# Reading an antibody interface with a bacterial DUF4177 protein

The target, a bacterial DUF4177 domain-containing protein: MNRSLGYLGYLDPPLREPVQPPIVYVRDELVWAYKQLARNLAKEDAPTEAELNALGADGWELTAIFTDSPFVYFYFKRLADSDGN

The starting antibody Fv: VH: QVQLVESGPALVKPTQTLTLTCSFSGFSLKRDGGMASWIRQPPGKALEWLALIAFNDMKYYSSSLKTRLTISKDTSKSQVVLTMTNMDPVDTATYYCARVRFQFDGISFYFDLWGRGTLVTVSS VL: QPVLTQPPSASGTPGQRVTISCSGSSSKNVFGAVSWYQQVPGTAPKLLIYGNDKRPSGVPDRFSGSKSATSASLAISGLQSEDEADYYCAAASLGSDITLVFGGGTKLTVL

Modelled complex:
Amino acid sequence: MNRSLGYLGYLDPPLREPVQPPIVYVRDELVWAYKQLARNLAKEDAPTEAELNALGADGWELTAIFTDSPFVYFYFKRLADSDGN
Amino acid sequence: QVQLVESGPALVKPTQTLTLTCSFSGFSLKRDGGMASWIRQPPGKALEWLALIAFNDMKYYSSSLKTRLTISKDTSKSQVVLTMTNMDPVDTATYYCARVRFQFDGISFYFDLWGRGTLVTVSS
Amino acid sequence: QPVLTQPPSASGTPGQRVTISCSGSSSKNVFGAVSWYQQVPGTAPKLLIYGNDKRPSGVPDRFSGSKSATSASLAISGLQSEDEADYYCAAASLGSDITLVFGGGTKLTVL
């Protein structure tokens, strides 16, 4: 923009030209990691509340359960950070 | 050059509040970077766990000491801080900070990296 | 308060196999997977075993771990004089609150 109006003049003046930065693709902010827990209910119990809370302490969310008797499969997800951790 | 270093050593009088800082380098306590914990060991005695802070700021404390303990972290400074109130001569110990890893299978919390320890002496 | 119990001492001669047990204090306490630590006097503990039976890089394969329902064991085969140290087990107690617990420690003497 000039000093009286905009950007012409002096000096290298009008740095009001639209410096849109180049489009820079960054990593998707939502990167999901997944884990499976399989239990044979003929030999062992399903996860208890305490076990689920321990997994939650490390950020794991139970998302799905699939049953193929006597097996049950529990699927957990967690957000990975930008460094894949 | 991954390490943790405890502040100190410290000499503290009974009833005073202890503040210990763990400075870490070469890693981050972000997601999957590990958690931080404090452990103490009185001279000639067993290791005793004190507190854990997870990457999402969930905090866990020894049940017998939880009214005296506060753990916090500042990831921008690469630091974890333990505060312990109302110190007593029985609290004299070497205090360690440690990195805790989690393994999904079997629900495993384990201390994979330890500081060298810092002596805290409580005497009148 | 959940407790992990270890024998206070163990001993062996060079070349022998020694085991150190770690057991929970109550059937009502649920513990997660066990980890084991070696502490040479005057130094910080060092991780030997995690996840009941896994060795981190740099730990000799003569150290091994196992677990049954409420008891875990550290085994040291081919015992060497440098194995003389204190050994601790640890696990998370998964009660109403999550608590990390160390065993009382075992002093291993190499005769």
């Amino acid at each position: 923009m000039n000093r009286s109006l905009g950007y012409l003049g002096y000096l290298d003046p009008p740095l009001r030209e639209p410096v849109q930065p180049p489009i820079v693709y960054v990593r998707d902010e939502l990167v999901w990691a997944y884990k499976q827990l399989a239990r044979n209910l003929a030999k062992e119990d399903a996860p208890t509340e305490a076990e689920l809370n321990a997994l939650g302490a490390d950020g794991w969310e139970l998302t799905a359960i699939f049953t193929d008797s006597p097996f049950v499969y529990f699927y957990f997800k967690r957000l990975a950070d930008s460094d894949g951790n | 050059q991954v390490q943790l270093v405890e502040s100190g050593p410290a000499l503290v009088k009974p009833t005073q509040t202890l503040t210990l800082t763990c400075s870490f380098s070469g890693f981050s306590l972000k997601r999957d970077g590990g958690m931080a914990s404090w452990i103490r060991q009185p001279p000639g005695k067993a290791l005793e766990w004190l507190a854990l802070i997870a990457f999402n700021d969930m905090k866990y404390y020894s049940s017998s000491l939880k009214t005296r303990l506060t753990i916090s972290k500042d990831t921008s400074k690469s630091q974890v801080v333990l505060t312990m109130t109302n110190m007593d001569p029985v609290d004299t110990a070497t205090y360690y900070c440690a990195r805790v890893r989690f393994q999904f299978d079997g629900i495993s919390f384990y201390f994979d990296l330890w500081g060298r320890g810092t002596l805290v002496t409580v005497s009148s | 308060q959940p407790v992990l119990t270890q024998p206070p001492s163990a001993s062996g001669t060079p070349g022998q196999r020694v085991t150190i047990s770690c057991s929970g204090s109550s059937s009502k306490n649920v513990f997660g997977a066990v980890s084991w630590y070696q502490q040479v006097p005057g130094t910080a503990p060092k991780l030997l075993i995690y996840g009941n039976d896994k060795r981190p890089s740099g730990v000799p394969d003569r150290f091994s771990g196992s677990k049954s329902a409420t008891s875990a064991s550290l085994a040291i085969s081919g015992l060497q004089s440098e194995d003389e140290a204190d050994y601790y087990c640890a696990a998370a107690s998964l009660g109403s609150d999550i608590t990390l617990v160390f065993g009382g420690g075992t002093k291993l003497t190499v005769l």

The site centres on a target helix running from A50 to D58. Beside it, strand residues K35, Q36, L37 and F76 join loop residue W60 in a largely nonpolar patch, while R78, L79, D81 and N85 form a more polar edge.

Nothing here was measured in a lab: all structures and effects on binding are computed predictions. Numbering is sequential along each chain, and each mutant is compared with the parent sequence, the best design up to that point.

## The strand patch and the start of the helix

Q: Heavy-chain F104, in CDR-H3, rests against target K35, Q36, L37, L55, W60 and F76. Does F104L push the predicted affinity up or down?

A: Down. The mutant has no reliably modelled pose, so its contacts cannot be read. Leucine is probably too small to replace the ring across so broad a patch. F104 stays.

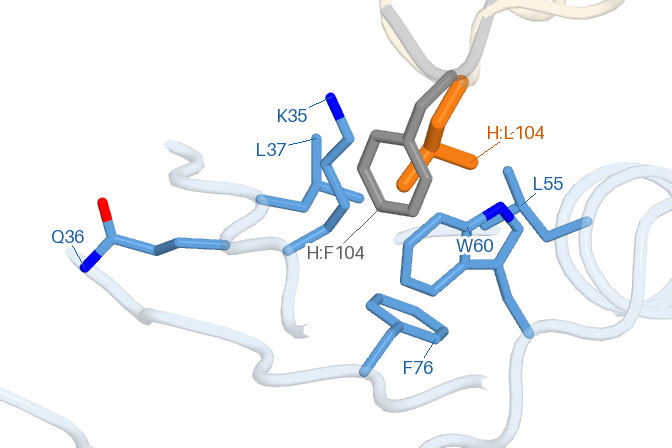
Heavy-chain F104L, laid onto the parent's pose near target L37, L55, W60 and F76, with the old side chain gray, the new one orange and target residues blue. Throughout, dashed lines are the polar contacts of just the one model drawn; the text counts only contacts that most of the models share.

Q: Light-chain L94, in CDR-L3, only grazes target A50, E51 and A54. Is the L94F mutant predicted to be a stronger or weaker binder than the parent sequence?

A: Stronger. F94 packs against all three, while light-chain I98 gains target A50 and heavy-chain R31 reaches target R78. The small alanines likely leave room for a ring to lie against the helix. L94F is carried forward.

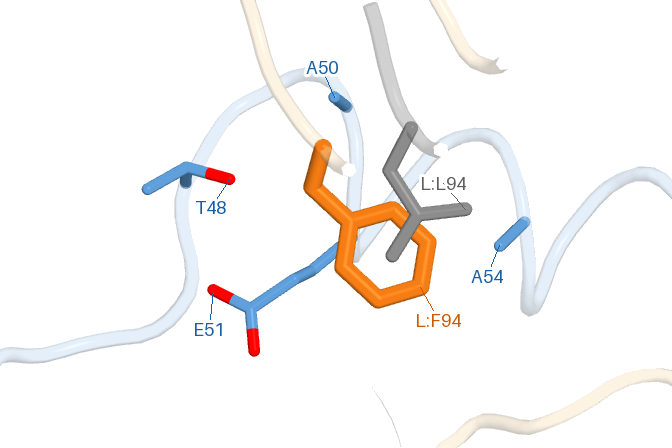
Light-chain L94F beside target A50, E51 and A54.

## The polar edge

Q: Heavy-chain G33, in CDR-H1, has no lasting contact with the target. Comment on whether G33R favours or disfavours modelled binding.

A: It strongly favours it. R33 forms a salt bridge with target D81 and hydrogen bonds to the backbone of target L79 and N85. It also lies against target R78, taking over the R78 and L79 contacts from heavy-chain R31. The new polar bonds apparently outweigh the closeness of two positive charges. G33R joins the parent sequence.

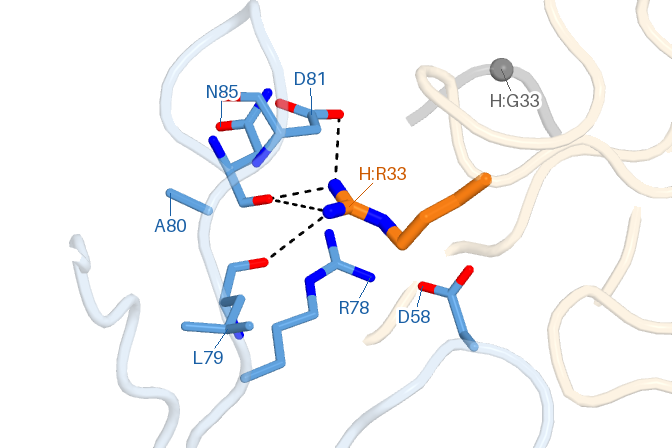
Heavy-chain G33R near target R78, L79, D81 and N85, with the old binder laid onto the new pose.

## Along the helix

Q: Heavy-chain I107, in CDR-H3, touches target E51 and L55. If I introduce I107L, what is expected to happen to binding?

A: Predicted binding stays put. L107 keeps the E51 contact and loses L55, which suggests some latitude in the shape of this nonpolar side chain. The parent keeps I107.

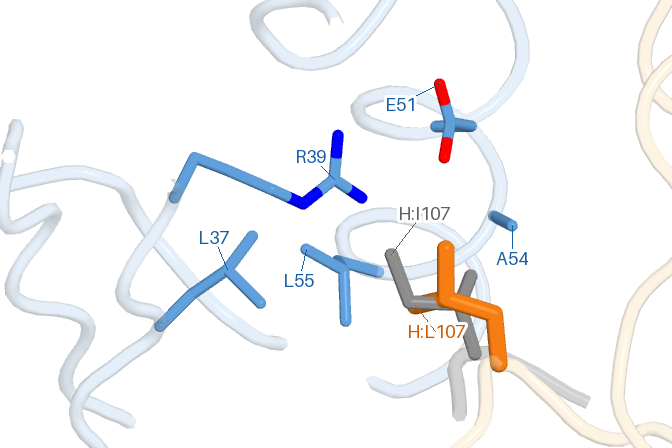
Heavy-chain I107L beside target E51 and L55.

Q: Light-chain S96, in CDR-L3, makes no consistent target contact. What is the net effect of S96D on computed binding?

A: No net effect. D96 does not engage the target either, so its charge presumably faces solvent. The mutation is not kept.

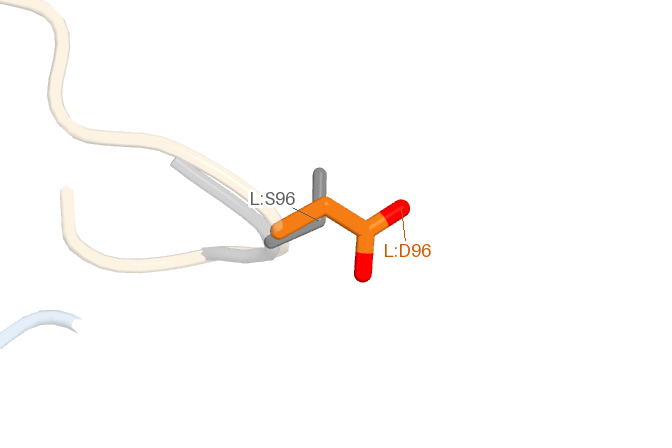
Light-chain S96D, with no target residue close enough to draw.

Q: Heavy-chain F102, in CDR-H3, sits against target A54, L55 and D58. Would you expect F102W to push affinity up or down?

A: The prediction goes sharply down, and no dependable pose emerges. The larger indole may not fit where phenylalanine meets the helix, though without a pose that remains a guess. F102 stays.

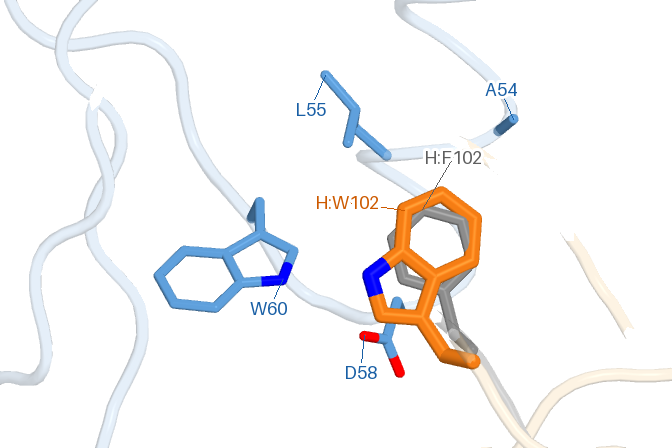
Heavy-chain F102W near target A54, L55, D58 and W60.

Q: Light-chain I98, in CDR-L3, covers target A50, N53 and A54. Is the I98L mutant modelled as a stronger or weaker binder than its parent?

A: Neither, about on par. L98 touches only A54, and light-chain F94 loses its own contact with that residue. The details of packing at position 98 seem to matter little. I98 is retained.

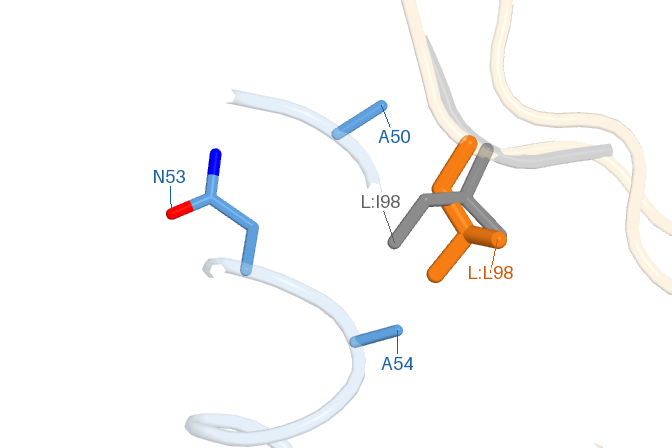
Light-chain I98L beside target A50, N53 and A54.

Q: Heavy-chain Y60, in CDR-H2, just brushes target N53 and A57. Does Y60S favour or disfavour predicted binding?

A: It favours it. S60 makes no steady contact itself, but heavy-chain M35 now packs against target A57 and D58, and heavy-chain F55 against D58. Removing a bulky, poorly engaged ring may let these neighbours settle onto the end of the helix. Y60S is carried forward.

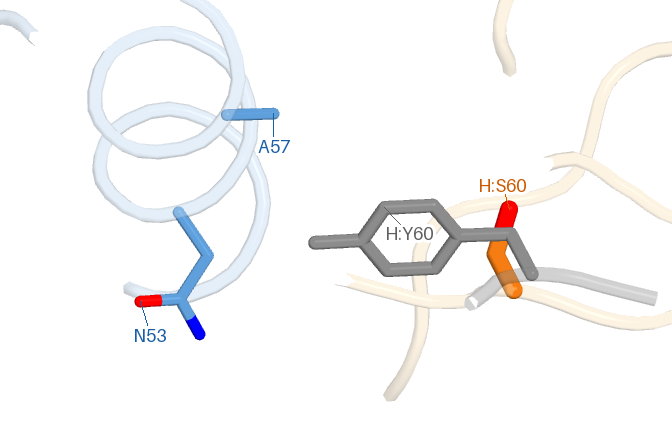
Heavy-chain Y60S near target N53 and A57.

Q: Heavy-chain F109, in CDR-H3, leans on target A54. Suppose I introduce F109Y: what happens to binding in the model?

A: It decreases. Y109 still touches A54, and heavy-chain N56 gains a hydrogen bond to the backbone of target A57. However, heavy-chain R33 loses its bonds to target L79, D81 and N85. Accommodating the hydroxyl may shift the binder enough to disturb that edge. F109 stays.

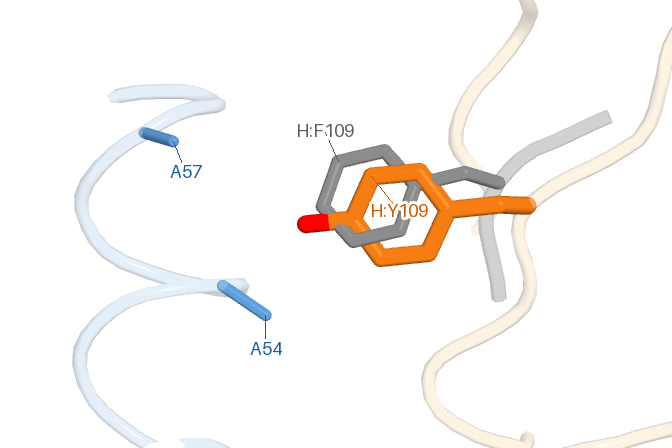
Heavy-chain F109Y beside target A54 and A57.

## CDR-H1 and the target surface near it

Q: Heavy-chain K30 has no persistent contact with the target. What is the net predicted effect on binding of K30E?

A: None to speak of. E30 is equally out of contact, and the charge reversal is probably too far from the target to register. The parent is unchanged.

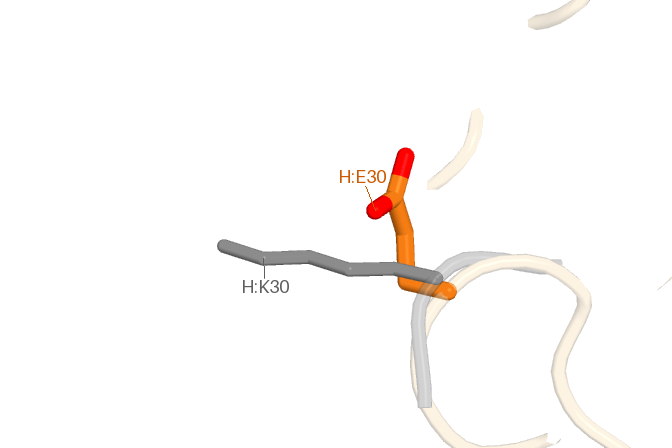
Heavy-chain K30E, with no target residue near enough to show.

Q: Heavy-chain M35 lies against target A57 and D58. In your view, does M35K move the computed affinity up or down?

A: Neither direction, it seems. The lysine keeps both contacts and adds a salt bridge to target D58, while heavy-chain F55 picks up target A57. The cost of stripping water from the charges may cancel what the pair gains. M35 is retained.

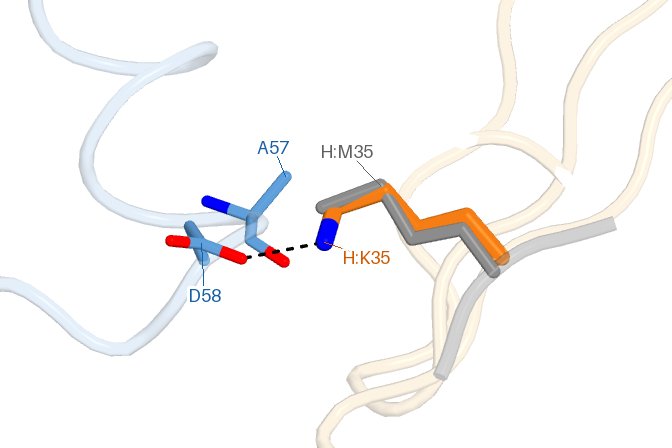
Heavy-chain M35K beside target A57 and D58.

Q: Heavy-chain R33 lies along target R78, pairs with D81 and bonds to the L79 and N85 backbone. Is the R33E mutant predicted to bind more strongly or more weakly than the parent sequence?

A: More weakly. E33 holds no steady contact, even with the positive target R78. Heavy-chain R31 returns to target R78 and L79, and heavy-chain M35 and A54 lose contacts with the helix. Glutamate cannot donate arginine's hydrogen bonds and would likely be repelled by target D81. R33 stays.

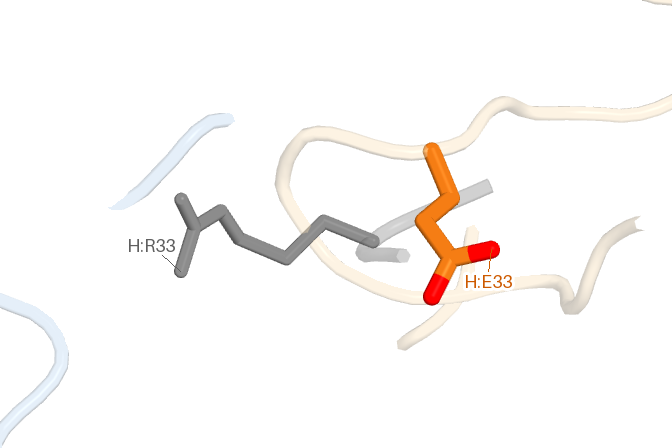
Heavy-chain R33E, with the old binder laid onto the new pose and no target residue close enough to draw.

## The helix face and the adjoining strands

Q: Light-chain F94 packs against target A50, E51 and A54. Comment on whether F94K is expected to favour or disfavour binding.

A: It strongly disfavours predicted binding. K94 touches E51 and makes a backbone hydrogen bond with target T48, but forms no salt bridge and leaves both alanines. As with leucine here, the likely shortfall is nonpolar cover for the helix. F94 stays.

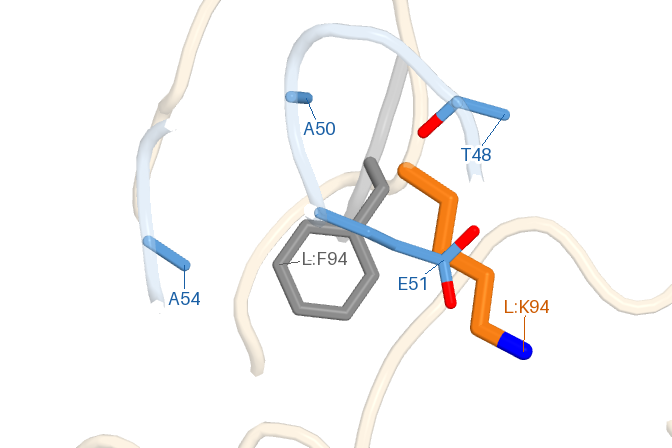
Light-chain F94K near target T48, A50, E51 and A54.

Q: Light-chain I98 still contacts target A50, N53 and A54. If I make I98V, what happens to modelled binding?

A: It holds steady. Valine reaches the same three residues, so isoleucine's extra carbon appears dispensable. The parent keeps I98.

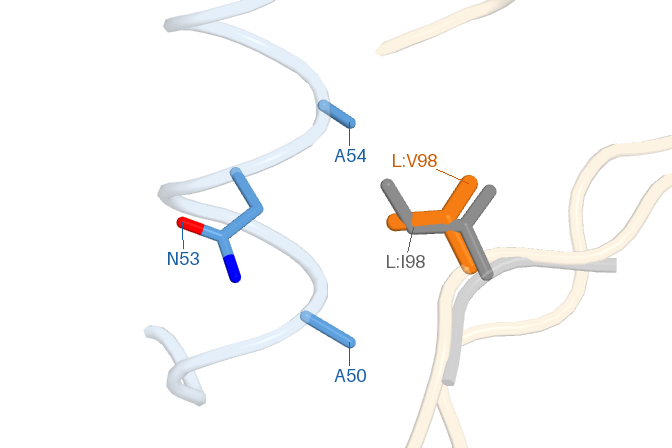
Light-chain I98V beside target A50, N53 and A54.

Q: Heavy-chain I107 rests on target E51 and L55. What is the net effect on predicted binding when the parent is altered by I107D?

A: A large net loss. D107 puts a negative charge next to target E51 and gives up L55, while heavy-chain M35 loses target A57 and D58. A new salt bridge from heavy-chain D105 to target K35 does not compensate. Since leucine also lost L55 without harm, the charge is the likelier cause. I107 stays.

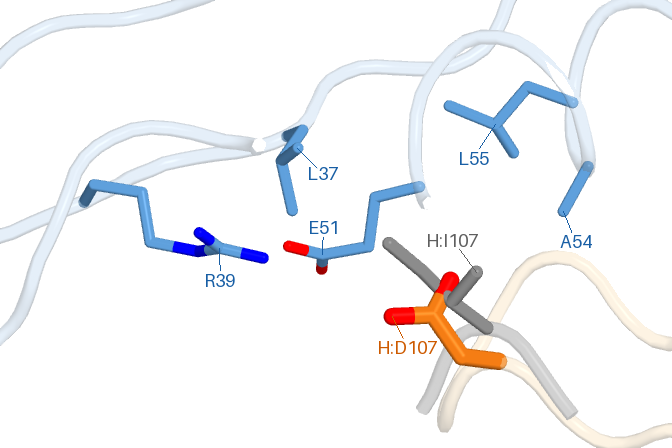
Heavy-chain I107D beside target E51 and L55.

Q: Consider light-chain I98 again, on target A50, N53 and A54. Does I98F push the expected affinity up or down?

A: Neither, by this prediction. The ring keeps all three contacts, and heavy-chain M58 gains target N53. The position seems open enough to accept extra bulk without rewarding it. I98 is retained.

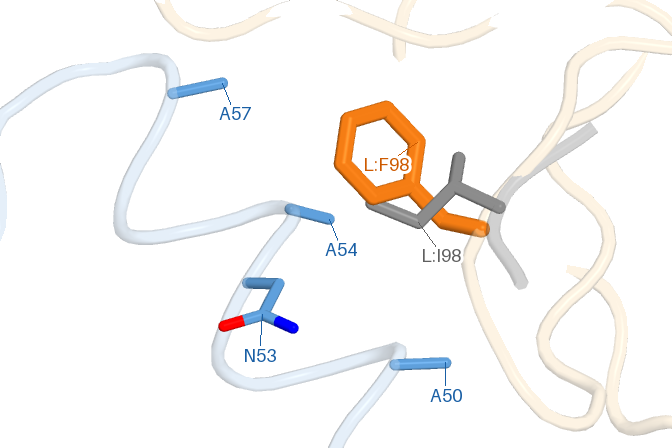
Light-chain I98F near target A50, N53, A54 and A57.

Q: Heavy-chain F104 still meets target K35, Q36, L37, L55, W60 and F76, in a parent that now carries three mutations. Is the F104L mutant predicted to be a stronger or weaker binder than this parent?

A: Much weaker. This time a pose is available: L104 keeps four of those partners but loses Q36 and L37, and heavy-chain M35 loses target A57. This supports the idea that the ring is needed to span the patch. F104 stays.

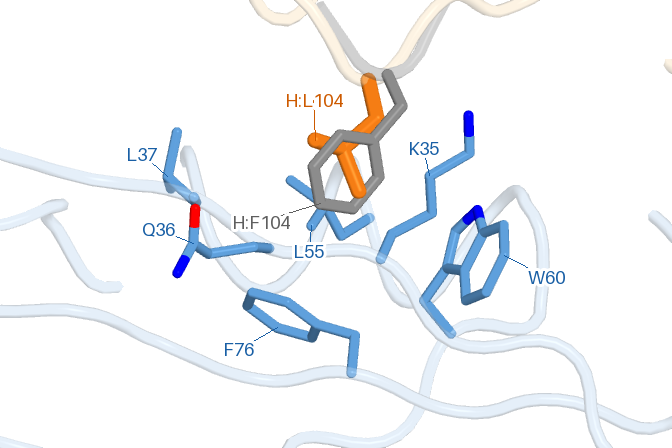
Heavy-chain F104L among target K35, Q36, L37, L55, W60 and F76.

## What the target wants from a binder

The best design combines light-chain L94F with heavy-chain G33R/Y60S. It has a confidently modelled interface and is predicted to bind far better than the starting antibody.

Its sequence: VH: QVQLVESGPALVKPTQTLTLTCSFSGFSLKRDRGMASWIRQPPGKALEWLALIAFNDMKSYSSSLKTRLTISKDTSKSQVVLTMTNMDPVDTATYYCARVRFQFDGISFYFDLWGRGTLVTVSS VL: QPVLTQPPSASGTPGQRVTISCSGSSSKNVFGAVSWYQQVPGTAPKLLIYGNDKRPSGVPDRFSGSKSATSASLAISGLQSEDEADYYCAAASFGSDITLVFGGGTKLTVL

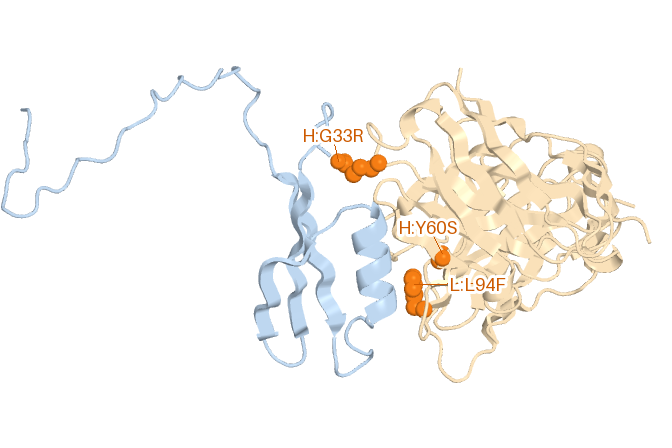
The whole final complex, with the target pale blue, the binder pale orange and the side chains that differ from the start as orange spheres.

The predictions favour an interface carried by phenylalanines: heavy-chain F104 in the patch around target L37, L55, W60 and F76, with heavy-chain F102, heavy-chain F109 and light-chain F94 around target A54 on the helix. At the polar edge they favour arginine at heavy-chain 33, which reaches both target D81 and the nearby backbone. Heavy-chain 107 suits an aliphatic side chain, and serine does better than tyrosine at heavy-chain 60, apparently by making room.

There is latitude elsewhere. Light-chain 98 accepts nonpolar side chains of several sizes, and heavy-chain 35 takes methionine or lysine. Acidic residues at heavy-chain 30 and light-chain 96, both out of contact, make no evident difference.

The predictions argue against shrinking heavy-chain F104, enlarging heavy-chain F102 or adding a hydroxyl to heavy-chain F109. They also disfavour lysine at light-chain 94 and acidic side chains at heavy-chain 33 or 107, positions that face target D81 and E51 respectively.